The target is an anti-sigma factor antagonist from the Terrabacteria group.

Target sequence: MEITVNPVGEQAAVVQLRGRLDLLVANDVKQRLVKAVNEGFRLLVIDMSEVSFVDSSGLGALIGGLKAARLAGGDLRLAQPGAQALAMLELTTLNRVLRPFPNVTEALQASL

Starting nanobody, numbered sequentially along the chain: QVQLVETGGGLVQPGGSLRLSCTASGFTFDDYYDNWVRQAPGKGLEWLSGIFNDGGLTYYVDSVKGRFTISRDNAKNTLYLQMNSLQPDDTAVYFCARLTMDDGGGGSFELYWGQGTQVTVSS

Computed backbone of the complex, before any changes:
Amino acid sequence: MEITVNPVGEQAAVVQLRGRLDLLVANDVKQRLVKAVNEGFRLLVIDMSEVSFVDSSGLGALIGGLKAARLAGGDLRLAQPGAQALAMLELTTLNRVLRPFPNVTEALQASL
Amino acid sequence: QVQLVETGGGLVQPGGSLRLSCTASGFTFDDYYDNWVRQAPGKGLEWLSGIFNDGGLTYYVDSVKGRFTISRDNAKNTLYLQMNSLQPDDTAVYFCARLTMDDGGGGSFELYWGQGTQVTVSS
């Protein structure tokens, strides 16, 4: 799993994830998301275009980041999740919470 | 053994109100995402609202915003749905559902369902 955080303006960041978002990396991903919020990026857009697989631990990491962002008055959103990730969101009823968008630009511009 | 039990359903006239309760027992996890879901006669499941147990974050489907309020009482292990301004098309079996999770990123997600409670809105 490779994680790249790209600031967008003063209060948002695009977090690019590459590889598998699974048990092996979930805690590291969560900690990096929480760190980004603590650094002042209240809106996080998770670019999932290069994520090949997501398990329940990976979703848990995203929820941890979401909780941190929401407590700071912001949000966490998903851009370009693959079909497997979308199916996981629907099966867990989390698609209304971890909102998926077709691209980074729309995720950045969406209202709460 | 984990259990979710819904109560508070019944017959109500249009414009009326009901409060549904969902009492949880046997759960050992500290982190939950709790939901209300309904199934109208002859239709599929419709998600209505969700709440996290630790942050008070709440979510609603647009069709119930302003009419329904999700809440919880952690001391009683009870989830609530206050339903106001009920209309005949709110008639359904209402289920609570609990998604257990570990917000540290290491746990498994499991979705548990109650048995449902009938709400009928009819004059």

Every structure and binding effect here comes from computation, with nothing measured in the lab.

With G105→R, S108→T and F109→V in the binder's CDR3, the predicted complex seems more loosely bound than the starting one. Originally, F109 rests against the target's S56, L59, T92 and L94, S108 grazes S56, and G105 has no steady partner. The variant can't be placed reliably on the target, so the cause is unclear. The starting nanobody remains the working design.

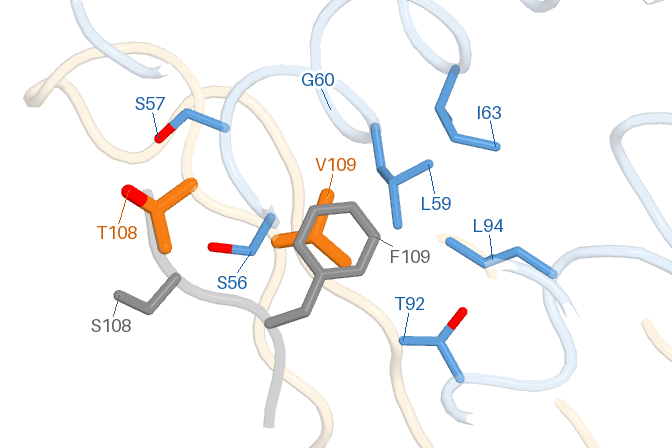
F109→V and S108→T near target S56, L59, T92 and L94, with old side chains in gray, new ones in orange and target residues in blue. Each close-up shows one of several predicted models, with close polar atoms joined by dashes; the text follows the consensus of the predictions, so the two can differ.

Let's talk about F52→V in CDR2 and L99→Y in CDR3. Together they are predicted to hurt binding. F52 normally covers the target's I63, K67 and V97, while L99 meets T92 and L94. No dependable binding geometry emerges, but valine may leave the first patch underfilled, and tyrosine may fit the second awkwardly.

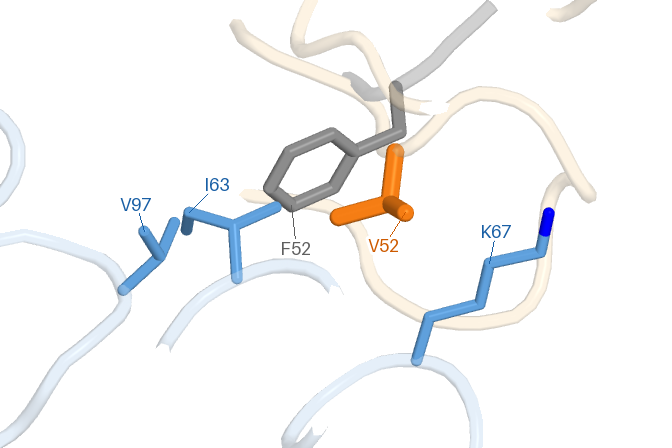
F52→V beside target I63, K67 and V97.

Modeling suggests that F52→S, D54→E and Y59→M in CDR2, plus G106→H in CDR3, loosen binding relative to the working design. D54 and G106 have only glancing contacts to lose, whereas F52 and Y59 both lean on the target's V97. Removing both rings plausibly costs hydrophobic contact, although the variant's placement is uncertain.

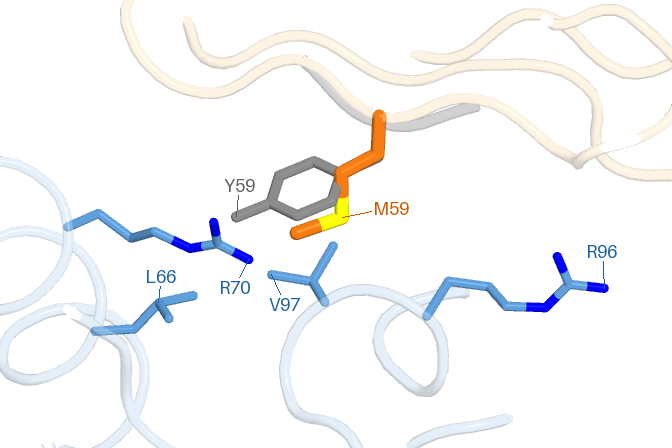
Y59→M near target L66, R70, R96 and V97, with the variant laid onto the earlier design's pose.

Predicted binding after D54→N and Y59→L in CDR2, with D102→N and G105→Y in CDR3: reduced, tentatively. Beforehand, D54 brushes the target's K67, Y59 lies against V97, and the other two make no lasting contact. Losing the Y59 ring could matter, as could shedding negative charge near a basic surface, but there is no trustworthy complex to check.

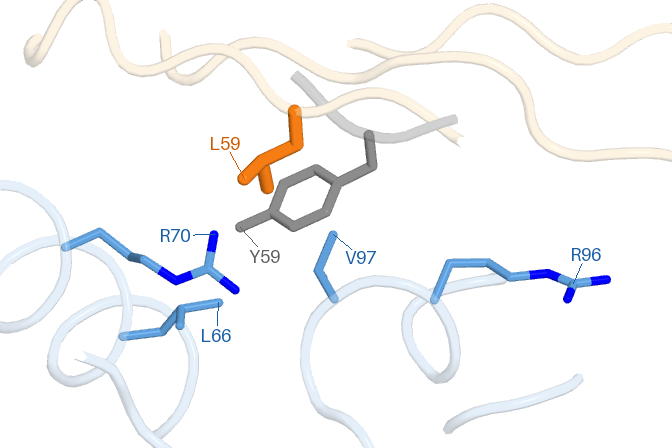
Y59→L beside target L66, R70, R96 and V97.

In the variant with N35→Y in CDR1 and G106→D and G107→K in CDR3, the computed interaction is weakened. The original residues only skim the target: N35 at T93, G106 at L23 and S57, and G107 at S56. The new arrangement is unresolved, though replacing neighboring glycines may restrict how the loop can bend.

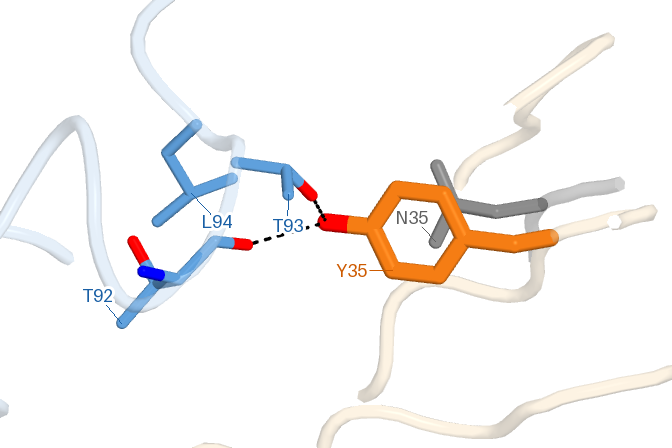
N35→Y beside target T92, T93 and L94.

With L99→I and G104→D in CDR3, the modeled complex seems more loosely bound. G104 has no consistent contact in the working design, while L99 sits against the target's T92 and L94. Isoleucine is similarly greasy but branches closer to the backbone, so shape may matter here. Without a reliable placement, that remains a guess.

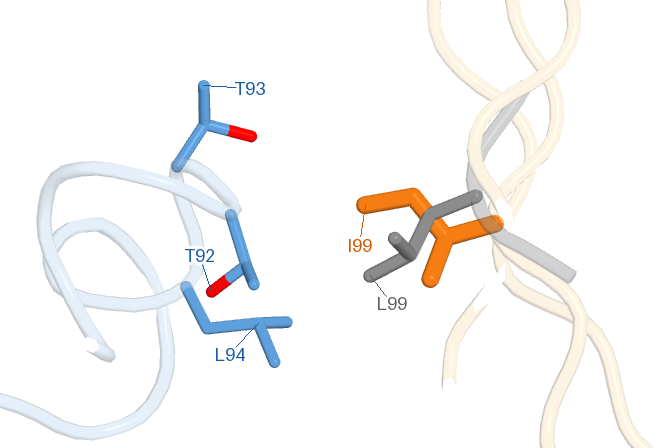
L99→I beside target T92, T93 and L94.

Let's talk about G105→R and F109→I in CDR3. The pair is predicted to hurt binding. It adds charge at a position with no steady partner and removes the ring lying across the target's S56, L59, T92 and L94. The new contacts can't be established, and the starting nanobody is still the working design.

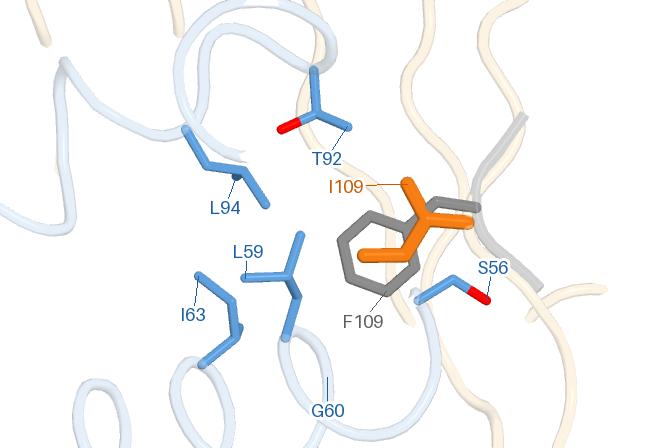
F109→I among target S56, L59, T92 and L94.

The modeled complex suggests that L57→I in CDR2, with D103→E, S108→Q and F109→V in CDR3, tightens binding. I57 keeps the contact with target R70, E103 just reaches K30, and Q108 settles against S57. V109 gives up target T92 and L94 but holds S56 and L59, adding a backbone-to-backbone hydrogen bond with S56.

Nearby, the backbones of binder G105 and G106 gain hydrogen bonds to target K30 and G60, respectively, suggesting a more closely seated loop. F109→V also appeared in a losing design, so the credit belongs to the combination, which becomes the working design.

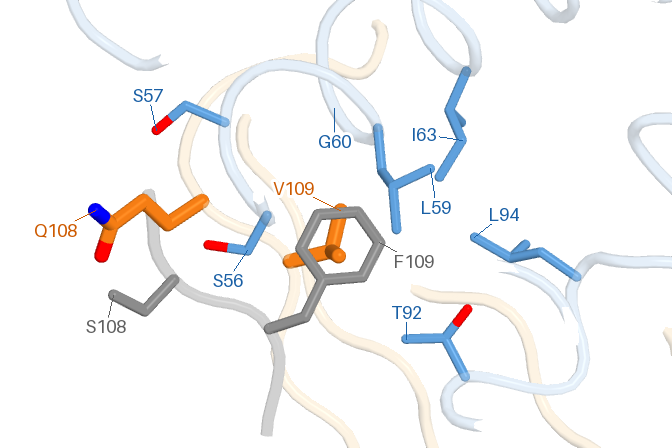
F109→V and S108→Q near target S56, S57, L59 and G60.

Predicted binding after D31→N and Y33→F in CDR1, I57→L in CDR2 and V109→I in CDR3: reduced, tentatively. Neutral N31 loses the salt bridge to target K67, and F33 keeps V97 but lets go of L94. L57 and I109 pick up target K67 and T92, respectively, yet the backbone hydrogen bonds from binder positions 105, 106 and 109 disappear. The added packing apparently can't repay those losses.

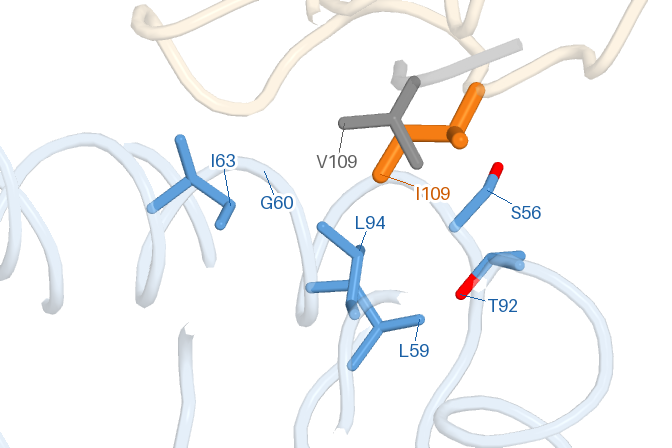
V109→I among target S56, L59, G60 and T92.

In the variant with Y33→N in CDR1 and L111→R in CDR3, the predicted interaction is greatly weakened. In the working design, Y33 covers the target's L94 and V97, and L111 rests on T92. A small amide and a charged side chain probably suit this largely nonpolar patch poorly, though the model finds no convincing way to seat the variant.

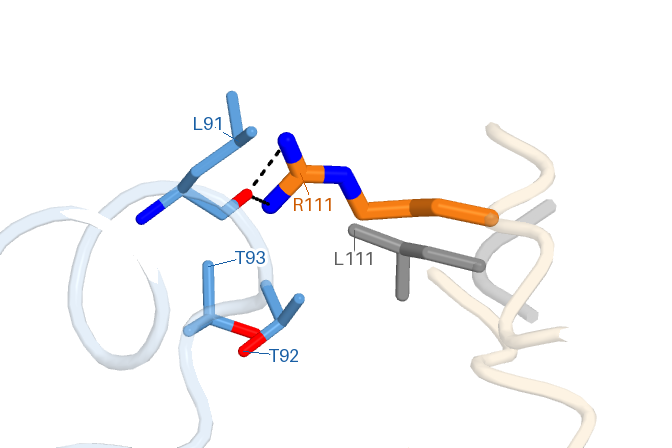
L111→R beside target L91, T92 and T93.

With G104→P, G106→D and L111→Q in CDR3, the computed complex seems more loosely bound. P104 loses glycine's light contacts, D106 trades the backbone bond with target G60 for a brush with N27, and Q111 only skims L91 and T92. Hydrogen bonds from binder N35 to target T93 and from G105 to K30 also vanish. The glycines may permit a loop shape that their replacements resist.

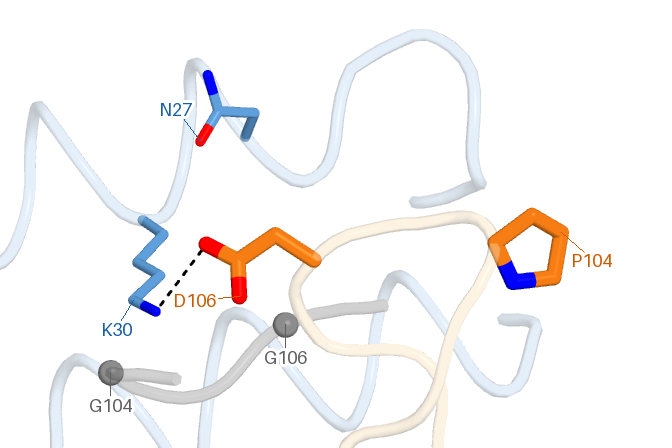
G106→D and G104→P near target N27 and K30, with the old binder laid onto the new pose.

Let's talk about N53→W in CDR2 and G104→S in CDR3. They are expected to hurt binding. N53 lightly touches the target's K67, and G104 grazes K30, G64 and K67, but neither replacement finds a steady partner. The backbone bonds from binder G105 and G106 go too, hinting that even a small side chain at 104 can disturb its neighbors.

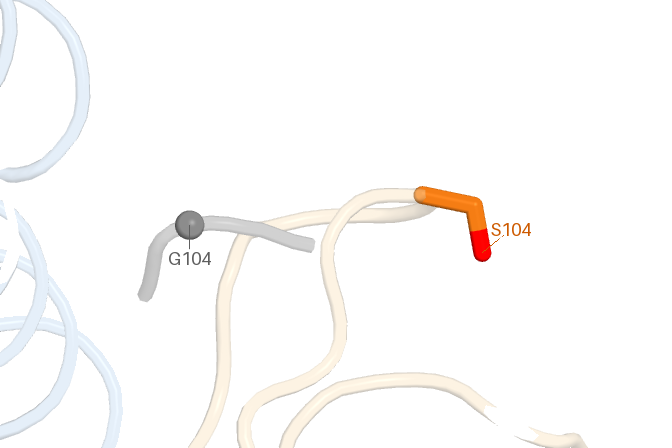
G104→S with the old binder laid onto the new pose and no target residue close enough to draw.

The modeled complex suggests that N35→M in CDR1 and Y59→V in CDR2 loosen binding. Methionine gives up asparagine's hydrogen bond to target T93, and valine scarcely reaches R70 and V97, where tyrosine sat firmly against the latter. A salt bridge appears between binder D54 and target K67, but it seems too little to compensate.

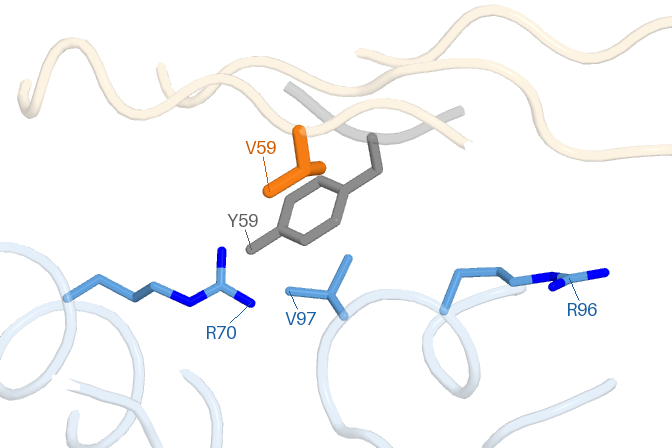
Y59→V beside target R70, R96 and V97.

Predicted binding after I57→A and Y59→Q in CDR2: sharply reduced, tentatively. I57 normally lies along the target's R70, and Y59 against V97. Alanine is much shorter than isoleucine and glutamine has no aromatic face, so the pair likely strips away packing surface. The variant's position is too uncertain to confirm this, and the working design stays put.

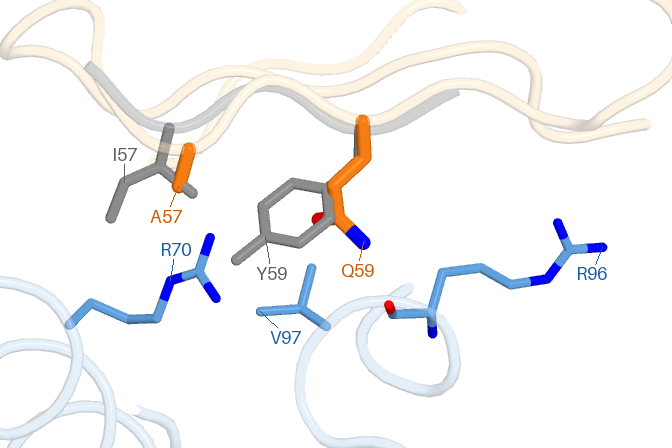
Y59→Q and I57→A near target R70, R96 and V97, with the variant laid onto the earlier design's pose.

In the variant with Y33→L in CDR1 and G105→R and G107→N in CDR3, the modeled interaction is strengthened. Where G107 made only faint contacts, N107 hydrogen-bonds to the target's N27 and K30 and nestles against G60. L33 retains target V97 but not L94, and R105 merely brushes L23 and S57, losing glycine's backbone bond to K30.

Elsewhere, binder N53 gains a hydrogen bond to target K67, I57 reaches L71 and Y59 leans on R70, while binder N35, G106 and V109 lose their earlier hydrogen bonds. The N107 amide looks well matched to its polar neighbors, but its effect isn't isolated. All three substitutions enter the working design.

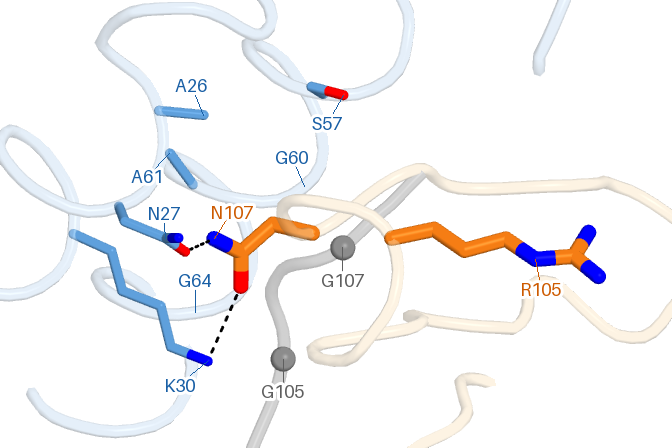
G107→N and G105→R near target N27, K30, S57 and G60.

With F29→V in CDR1 and M101→I in CDR3, the predicted complex seems more tightly bound. Position 29 has no steady target contact either way, and I101 meets target I63 just as methionine did. Binder L99 gains contact with target T92. A stiffer side chain at 101 or a shift within CDR1 might help, but the contacts explain little. Both substitutions are carried forward.

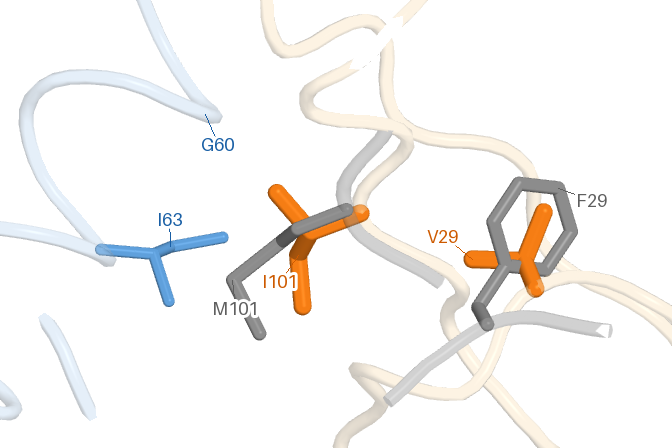
M101→I and F29→V, shown with target G60 and I63.

Let's talk about I57→W and Y59→A in CDR2, with L111→H in CDR3. They are predicted to hurt binding badly. In the working design, Y59 hydrogen-bonds to the target's R70 and presses against both R70 and V97, and alanine does none of this. W57 keeps target R70 but swaps L71 for V97. H111 still meets target T92, although binder L99 no longer does. A big ring at 57 apparently can't stand in for the one at 59.

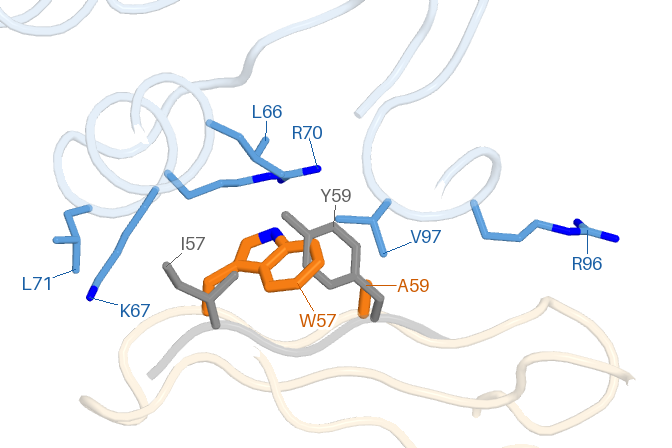
I57→W and Y59→A near target R70, L71 and V97.

The modeled complex suggests that D31→E in CDR1, F52→Y in CDR2 and L99→Y in CDR3 loosen binding considerably. E31 forms its salt bridge with target K30 instead of K67, and Y52 loses I63. Y99 keeps target L94 and hydrogen-bonds to the T92 backbone. Binder W47 and I101 gain contacts, but I57 leaves target R70 and L71, and Y59 loses its bond to R70. Together, these longer side chains may nudge CDR2 out of place.

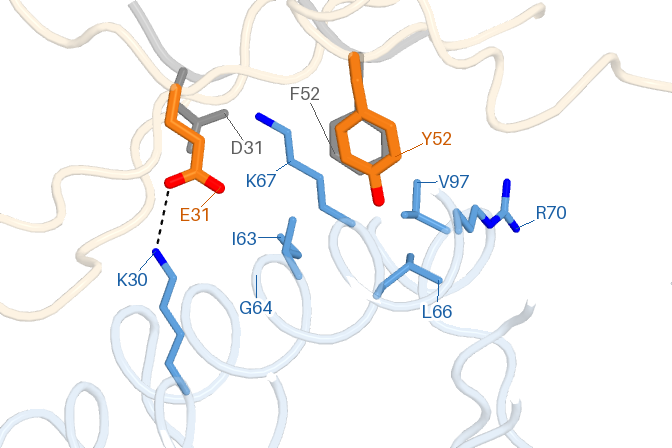
F52→Y and D31→E near target K30, I63, L66 and K67.

Predicted binding after I57→W in CDR2, with I101→Y, E103→I and V109→S in CDR3: sharply reduced, tentatively. Bulky rings replace the isoleucines that meet the target's R70, L71 and I63. I103 can't keep the salt bridge that E103 now makes with target K30, and serine offers target L59 less nonpolar surface than valine. Any of these could contribute, as the variant has no well-defined placement. None is kept.

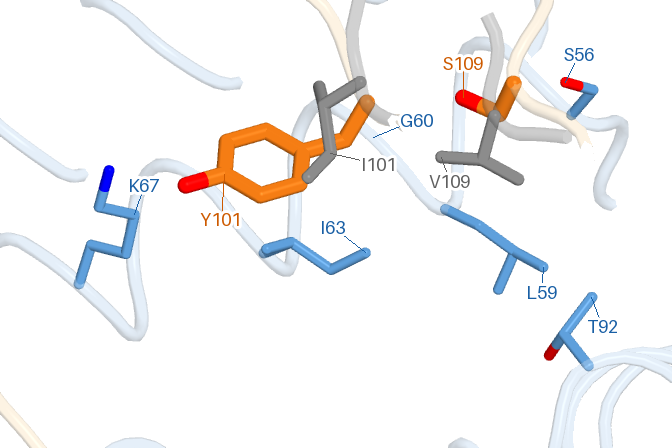
V109→S and I101→Y near target S56, L59 and I63, with the variant laid onto the earlier design's pose.

The best design overall carries F29→V, Y33→L, L57→I, M101→I, D103→E, G105→R, G107→N, S108→Q and F109→V. It is predicted to bind far better than the starting nanobody, with a confidently modeled interface.

Final sequence: QVQLVETGGGLVQPGGSLRLSCTASGFTVDDYLDNWVRQAPGKGLEWLSGIFNDGGITYYVDSVKGRFTISRDNAKNTLYLQMNSLQPDDTAVYFCARLTIDEGRGNQVELYWGQGTQVTVSS

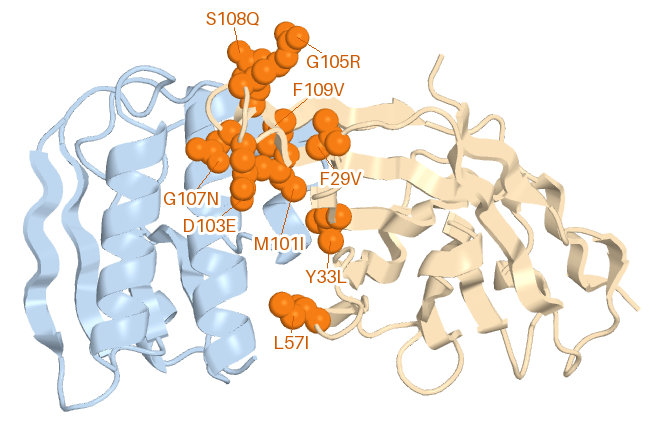
The whole final complex, with the target in pale blue, the binder in pale orange and side chains that differ from the start as orange spheres.

Against this target, the predictions favor a hydrophobic face built from aromatic and medium-sized aliphatic side chains. Binder F52 covers target I63, L66 and K67, Y59 engages R70 and V97, and framework W47 lies against R96. Around them, binder L33 meets target V97, I57 meets R70 and L71, L99 and L111 share T92, I101 meets I63, and V109 meets S56 and L59.

They also favor acidic partners for the target's lysines, D31 for K67 and E103 for K30, along with a CDR3 that lies close enough to hydrogen-bond. There, N107 bonds to target K30, while the backbones of G106 and V109 bond to target S57 and S56.

Substitutions always came in groups, so the cautions are patterns rather than proof. The predictions disfavor replacing the binder's F52 or Y59, reshaping L99, putting a polar residue at 111, using alanine or tryptophan at 57, and giving side chains to G104 or G106.